Client: What is the target, and what are we starting from?

Consultant: The target is the N-terminal domain of a replicative helicase inhibitor, G39P, from Bacillaceae. The binder is a small four-helix protein.

Target sequence: MTLEQVEQILNTINAAYARFEVTDERMVLWTELLQDMDYEKVNYRLKQHIKNNKFPPSIAEISVYEAPKNEHLEKVKQWEREGAERIEREKNRPKPPNPFA
Starting design: MSKKERKKLAKELIKKIDYLKSETDDKEFKRSLRINREFLEAVLEGKDKKQSKLIKRILKAVYKRSKKKYANESKEYKIYFKLLELVIN

A model of the two together, with the target as the first chain:
Amino acid sequence: MTLEQVEQILNTINAAYARFEVTDERMVLWTELLQDMDYEKVNYRLKQHIKNNKFPPSIAEISVYEAPKNEHLEKVKQWEREGAERIEREKNRPKPPNPFA
Amino acid sequence: MSKKERKKLAKELIKKIDYLKSETDDKEFKRSLRINREFLEAVLEGKDKKQSKLIKRILKAVYKRSKKKYANESKEYKIYFKLLELVIN
């Protein structure tokens, strides 16, 4: 999810709920957590929450983990099996040149 | 800072971000690096000044929290945050 999409999520909540305060601490936490999530799925859950609830959501109520469906889940399981072997090889993989020199 | 100097610094910072992401296992730090990388890409495209007040507030808040938590872990982290401060407004 992009920063612009995070902004749209926060603006939607703020428009729907008069008592939703966007503090700096909330903005940092929500941005850091939402960036790993699928915007369309989070936005859908948010709109369902607004239809059925008079209080602003917690981040857990709109969160979507492991975004894709069964197809992605099977890829994640395969990557976990292969990733253990790749992690051992990638420990020796050349890194980007150090730009701090 | 001139527009050309700002873009040159943004390019340098993106390279530093890519290196730092390869070095750390800290997921929270990686998330902050990704957010800042997105901002720096917008600087390169000349789109950063059109960003909303809310996005600018998010970027400053992320910077302040991540600097407080990470800047003292190494000289490279201090340099990164010092340079990033010059571009974030």

Client: Where does the binder sit?

Consultant: On two neighbouring surfaces. One is a helical face of the target, where L3, L10, M27 and V28 lie among acidic residues such as E4, E7, D24, E32 and D36. The other is the target's tail, K95 to F100. The binder's helices 1 and 4 hold the tail, while helices 2 and 3 cover the helical face. The structures and the binding effects here are all computed predictions, plausible but not measured.

Client: Take the first round. Would E to H at position 38, together with R to I at position 57, likely compromise the binder's hold on the target?

Consultant: Yes, and the predicted loss is large, so the working design stays as it is. On helix 2, E38 packs against the target's T2 and L3, and its side chain hydrogen-bonds to the backbone of L3. On helix 3, R57 bonds to the backbone of V22, pairs with D24 and lies on M27. The variant has no reliable modelled pose, so its new contacts can't be read. Isoleucine can't replace arginine's charge beside D24, which may contribute, but the two mutations can't be separated.

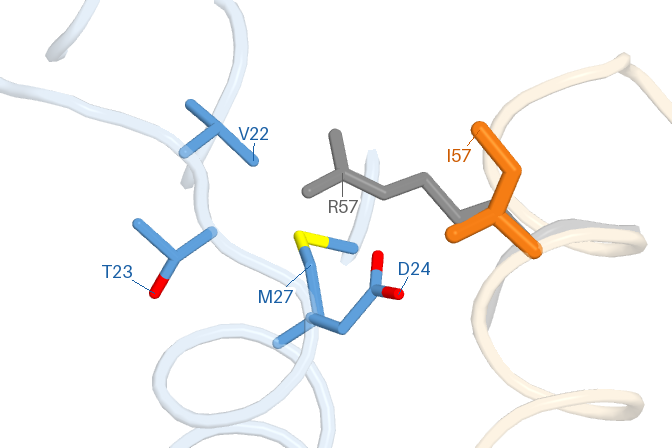
R to I at position 57, near the target's V22, T23, D24 and M27, with the old side chain in gray, the new one in orange and the target's residues in blue. Each close-up shows one of several predicted models, with close polar atoms joined by dashes; the discussion ignores those that don't recur across predictions.

Client: How would L to A at position 54 change the binder's engagement with the target?

Consultant: It weakens predicted engagement, by a wide margin, and isn't kept. L54 is on helix 3, packed against the target's E7 and M27. The model gives no trustworthy placement for the alanine version. Alanine is still nonpolar but much smaller, so the likely problem is lost hydrophobic contact.

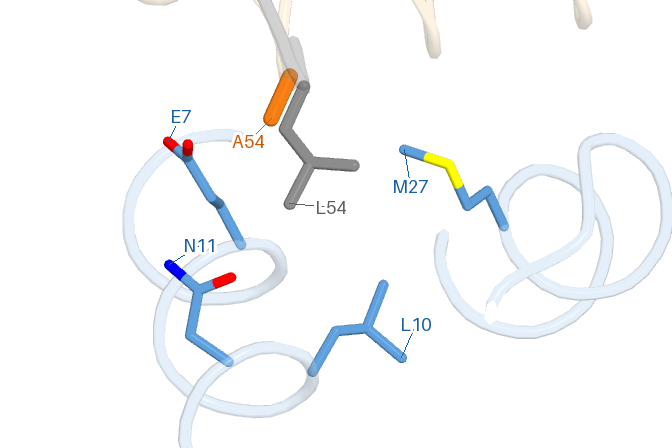
L to A at position 54, near the target's E7, L10, N11 and M27.

Client: The next round pairs Y to S at position 19 with E to N at position 28. Gain, loss or neutral for binding?

Consultant: A predicted loss, a plain one, so neither is carried forward. Y19, on helix 1, packs along the target's N98, P99 and F100; S19 makes no lasting contact. Nearby, K16 also loses its hold on P99 and F100. On helix 2, E28 sits close to the like-charged E32, and N28 only grazes it. Serine offers none of tyrosine's aromatic surface to the tail, which probably hurts, though the mutations came as a pair.

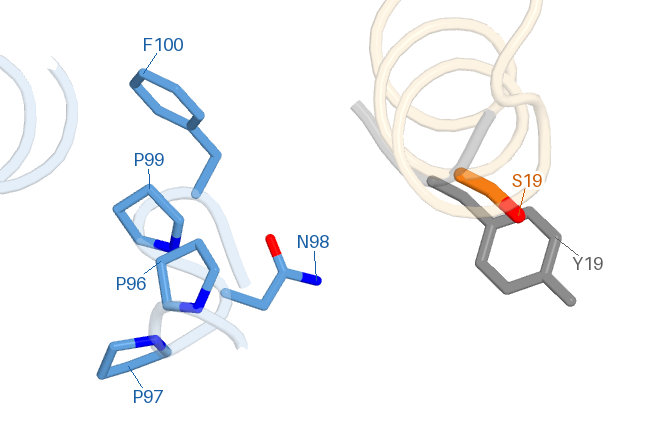
Y to S at position 19, near the target's P96, P97, N98, P99 and F100.

Client: Are E to N at position 38 and I to M at position 55 something I'd regret ordering, binding-wise?

Consultant: Probably; predicted binding gets much worse, and the working design is unchanged. E38 has the contacts with T2 and L3 described earlier. I55, on helix 3, packs on the target's E4 and E7. No dependable pose comes out for the pair, so the contacts can't say which mutation does the harm, or why.

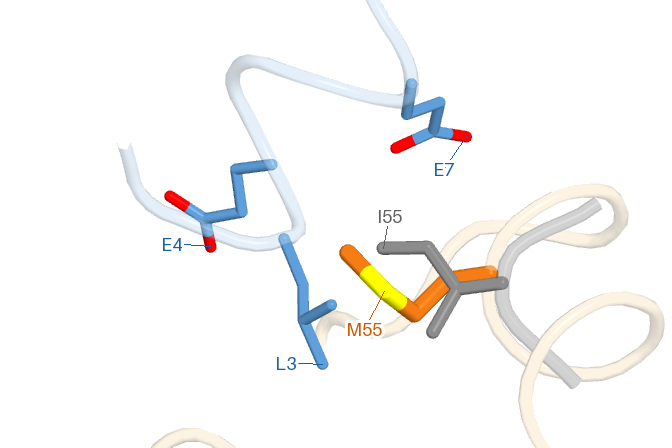
I to M at position 55, near the target's L3, E4 and E7.

Client: Would E to D at position 23 with I to E at position 35 likely compromise the hold?

Consultant: Yes, severely, according to the predictions, and both are dropped. E23, on helix 1, forms a salt bridge with the target's K95, and aspartate would keep that charge on a shorter side chain. I35, on helix 2, packs on L3, T31, E32 and Q35. The variant's pose is too uncertain to interpret. One plausible reason is that E35 puts a negative charge where a hydrophobic side chain faced E32, but the pair isn't untangled.

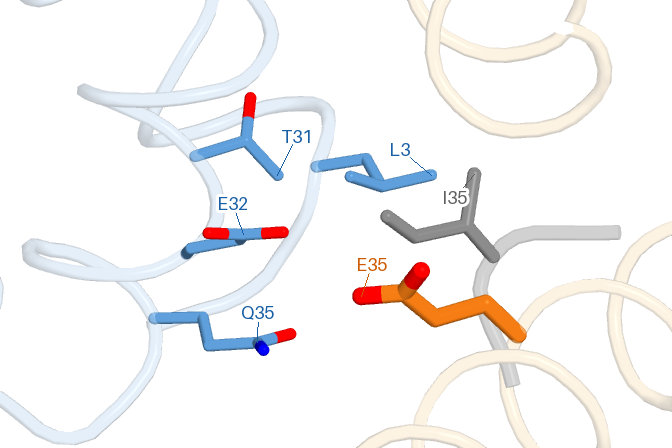
I to E at position 35, near the target's L3, T31, E32 and Q35.

Client: How would K to W at position 16 and R to N at position 34 change engagement?

Consultant: They weaken it in the predictions, so the working design stands. K16, on helix 1, bonds through its side chain to the backbone of P99 and packs on P99 and F100; W16 packs on P96 instead. Y19 leaves N98, P99 and F100 for K95, while the binder's L83 picks up P99. On helix 2, R34 bonds to Q35 and pairs with D36, whereas N34 just brushes Q35. Asparagine has no charge to offer D36, and the tail contacts are rearranged; either could contribute.

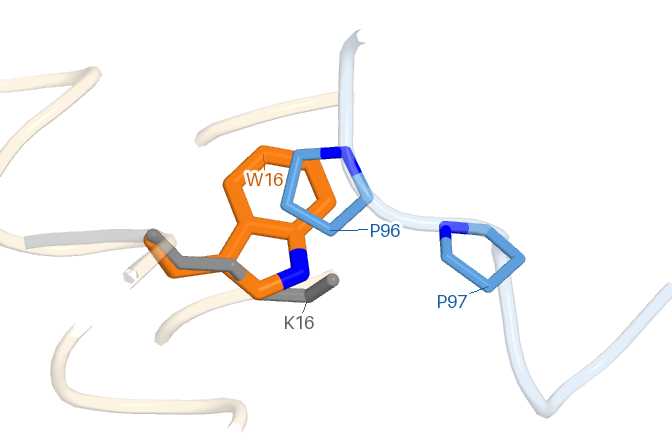
K to W at position 16, near the target's P96 and P97, with the old binder laid onto the new pose.

Client: S to F at position 32 plus I to V at position 58: gain, loss or neutral?

Consultant: Neutral, as predicted; the pair isn't adopted. S32, on helix 2, lightly touches the target's E32, and F32 finds no stable contact. I58, on helix 3, packs on M27 and T31, and V58 keeps only M27. Elsewhere, R31 loses its salt bridge with D36, I35 leaves E32, and E28 no longer crowds E32. Valine is still hydrophobic, which may help, but the contacts don't fully explain why the result breaks even.

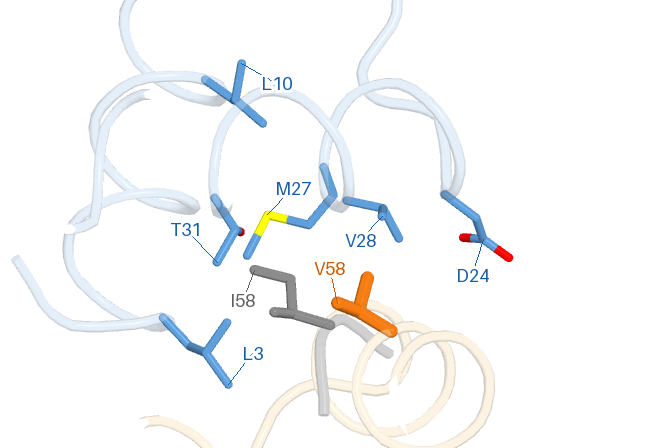
I to V at position 58, near the target's L3, L10, D24, M27, V28 and T31.

Client: Would I regret ordering Y to W at position 19 with R to K at position 57?

Consultant: Probably; binding is predicted to get worse, and neither is carried forward. W19 keeps Y19's contacts with N98, P99 and F100 and adds P96. K57 stays on M27 but loses R57's bond to the V22 backbone and its salt bridge with D24. On helix 4, E76 also loses its hydrogen bond to N98. The lost polar contacts may outweigh the extra packing, though the pair hides each mutation's share.

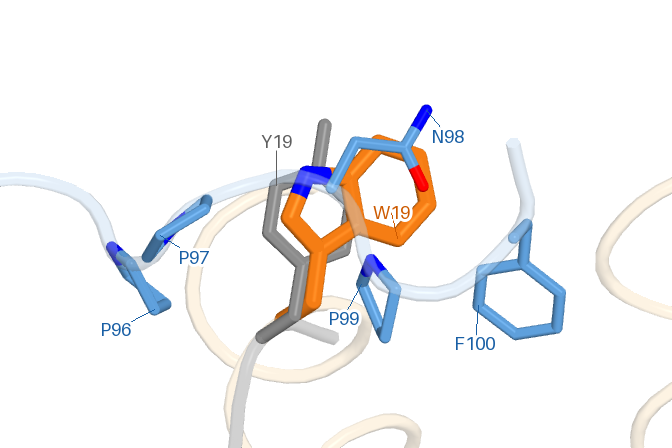
Y to W at position 19, near the target's P96, P97, N98, P99 and F100.

Client: Would K to S at position 16 and Y to R at position 80 likely compromise the hold?

Consultant: Yes, and heavily, by prediction; the working design doesn't change. K16 holds P99 and F100, and Y80, on helix 4, packs on F100. The new pose isn't dependable enough to show replacement contacts. Swapping an aromatic ring for a charged chain beside F100 is a likely cost, but K16 changes at the same time.

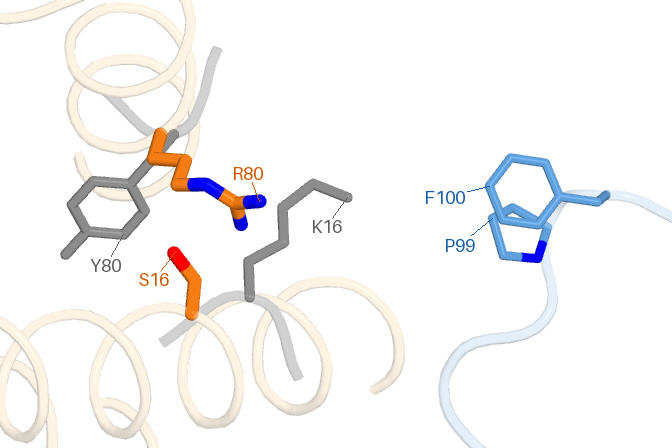
K to S at position 16 and Y to R at position 80, near the target's P99 and F100.

Client: How would S to V at position 22 and R to S at position 34 change engagement?

Consultant: They leave predicted engagement about unchanged, and aren't adopted. S22, on helix 1, makes slight contact with K95 and P96; V22 has no lasting contact. S34 grazes Q35, without R34's hydrogen bond there or its salt bridge with D36. Those losses would suggest a weaker binder, so the contacts don't explain the tie.

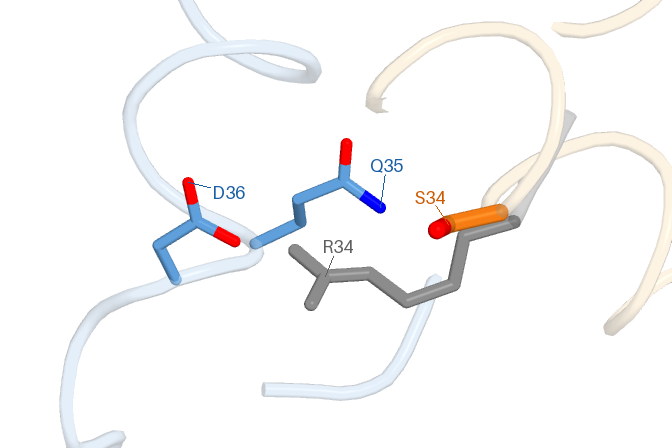
R to S at position 34, near the target's Q35 and D36.

Client: L to S at position 54: gain, loss or neutral?

Consultant: Loss, and a large one in the predictions, so L54 stays. S54 still packs on E7 but no longer on M27. On helix 2, R31 loses its salt bridge with D36 and R34 its hydrogen bond to Q35. Serine is small and polar, so it probably makes a poor partner for M27.

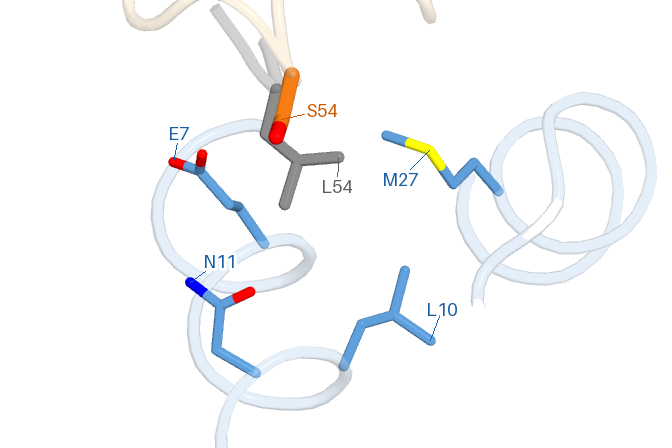
L to S at position 54, near the target's E7, L10, N11 and M27.

Client: Is R to Y at position 34 with E to N at position 76 something I'd regret ordering?

Consultant: Probably; predicted binding gets worse, and the pair is set aside. Y34 packs on Q35 but has neither R34's hydrogen bond there nor its salt bridge with D36. N76 stays packed on F100 without E76's hydrogen bond to N98. E23 also loses its salt bridge with K95. Fewer polar and charged contacts may be the reason, with the blame unassigned.

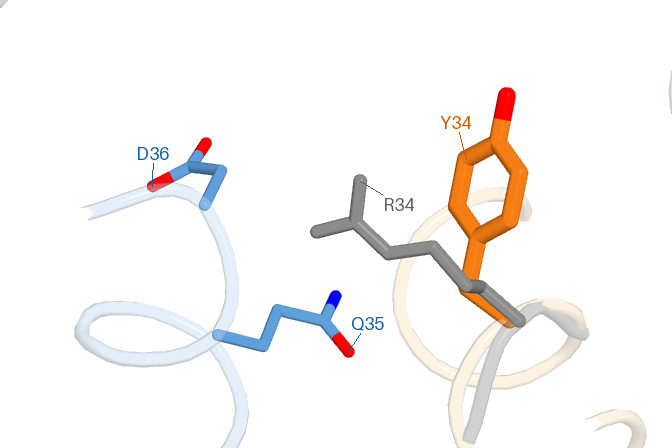
R to Y at position 34, near the target's Q35 and D36.

Client: Would R to A at position 31 and E to D at position 76 likely compromise the hold?

Consultant: Unlikely; the hold is predicted to tighten, and both mutations join the working design. That is surprising from the contacts. R31 packs on E32 and Q35, bonds to Q35 through its own backbone and pairs with D36; A31 keeps only E32. D76 still packs on F100 but loses the bond to N98, and R34 no longer packs on Q35. Nothing in this list explains the gain, or divides it between the two.

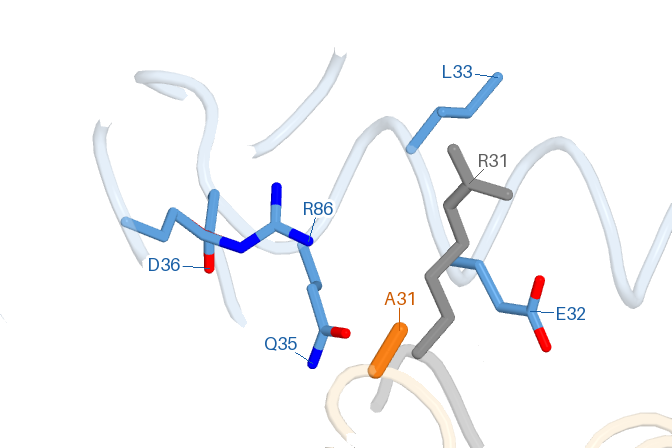
R to A at position 31, near the target's E32, L33, Q35, D36 and R86.

Client: From that new working design, how would I to N at position 58 change engagement?

Consultant: It weakens predicted engagement greatly, so I58 is retained. N58 still packs on M27 and swaps its packing on T31 for a hydrogen bond. R34 and L54 even regain packing on Q35 and M27 respectively. The probable cost is a polar side chain in a largely hydrophobic spot, which one hydrogen bond doesn't repay.

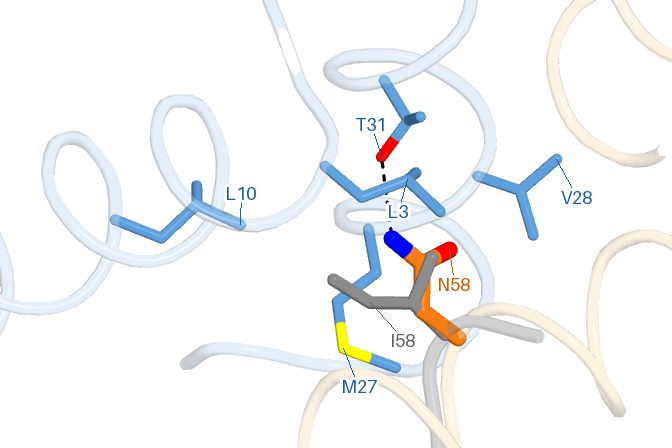
I to N at position 58, near the target's L3, L10, M27, V28 and T31.

Client: K to Q at position 27 with L to Y at position 54: gain, loss or neutral?

Consultant: A predicted loss, plain in size, and neither is kept. K27, on helix 2, has no stable contact with the target before or after. L54 packs on E7 in the current model, while Y54 reaches E7, L10, V22 and M27. More contact comes with a worse result, which the contacts alone don't explain; tyrosine's bulk may fit poorly.

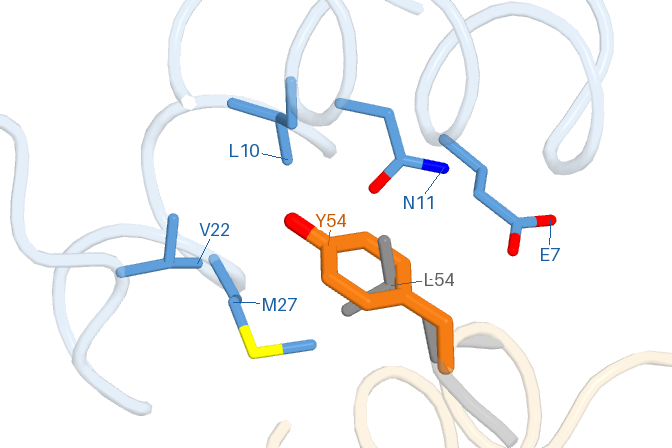
L to Y at position 54, near the target's E7, L10, N11, V22 and M27.

Client: Would I regret ordering E to K at position 38?

Consultant: No, it improves predicted binding, and K38 is carried forward. E38 packs on T2 and L3 and bonds to the L3 backbone, but it also sits near the like-charged E4. K38 keeps L3 and hydrogen-bonds to Q35. The backbones of A31 and I35 now bond to Q35 too, while L59 loses L3. Removing a negative charge from beside E4 is the likely benefit.

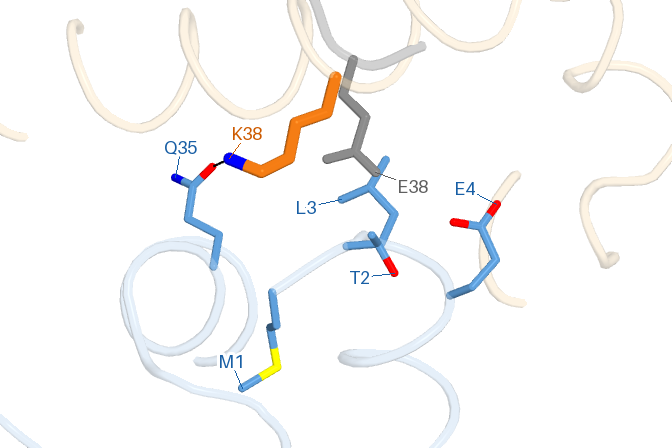
E to K at position 38, near the target's M1, T2, L3, E4 and Q35.

Client: Would I to V at position 35 and R to A at position 65 likely compromise the hold?

Consultant: Unlikely; the hold is predicted to tighten again, and both enter the working design. V35 keeps its packing on T31 and E32 and its backbone bond to Q35, losing only the packing on Q35. On helix 3, A65 packs on V28 as R65 does. S22 gains packing on P96. Both new side chains are nonpolar and keep most of the old contacts, but the source of the gain isn't clear.

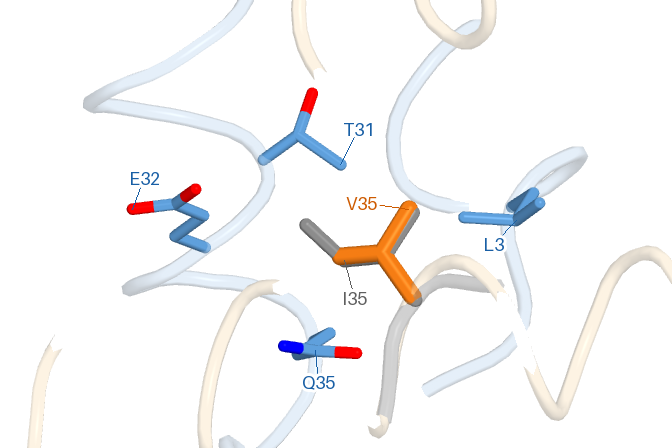
I to V at position 35, near the target's L3, T31, E32 and Q35.

Client: How would F to W at position 39 change engagement?

Consultant: It weakens it, by prediction, and F39 stays. On helix 2, both F39 and W39 touch L3 only lightly, and the binder's Q51 gains a hydrogen bond to E4. The contacts don't account for the drop.

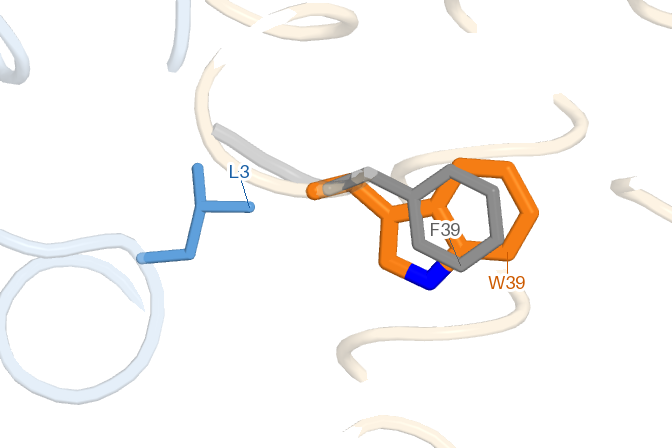
F to W at position 39, near the target's L3.

Client: So which design comes out best overall?

Consultant: The one carrying A31, V35, K38, A65 and D76. It is predicted to bind far better than the starting design, with a confident modelled interface.

Final design: MSKKERKKLAKELIKKIDYLKSETDDKEFKASLRVNRKFLEAVLEGKDKKQSKLIKRILKAVYKASKKKYANESKDYKIYFKLLELVIN

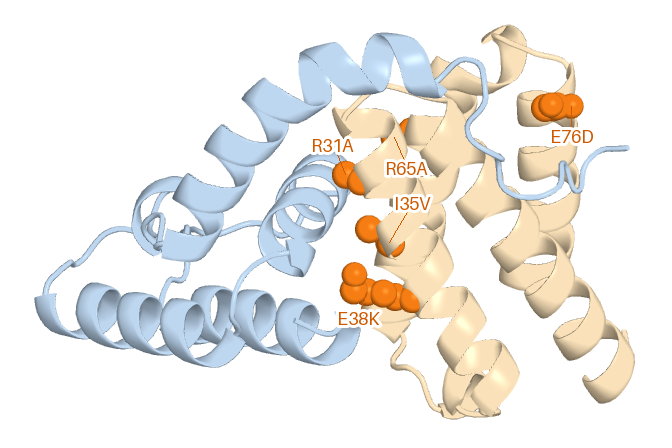
The whole final complex, with the target in pale blue, the binder in pale orange and the side chains that differ from the start as orange spheres.

Client: What does this target want from a binder?

Consultant: The predictions favor a hydrophobic core on helix 3. Position 54 is the clearest case: leucine does best, alanine and serine each cost a lot on their own, and tyrosine does worse in a pair. Position 58 wants isoleucine; asparagine alone is costly, while valine breaks even in a pair.

On helix 2, lysine at 38 is favored on its own evidence, near E4 and Q35. Valine suits 35, and glutamate there appears only in a badly weakened pair. Keep phenylalanine at 39. Alanine at 31 and 65 and aspartate at 76 belong to improved pairs, so their separate credit is open.

For the tail, keep K16, Y19 and Y80 around P99 and F100. Keep R57 by D24 as well, since both its replacements sit in weakened pairs. That evidence is all from paired mutations, so hold it loosely. R34 looks less critical, because serine there belongs to a pair that breaks even.

Avoid small or polar side chains at 54, polar ones at 58, and added negative charge facing E4 or E32. And don't judge a mutation by the number of contacts it makes: some variants here gain contacts and are predicted to bind worse, while others lose them and are predicted to bind better.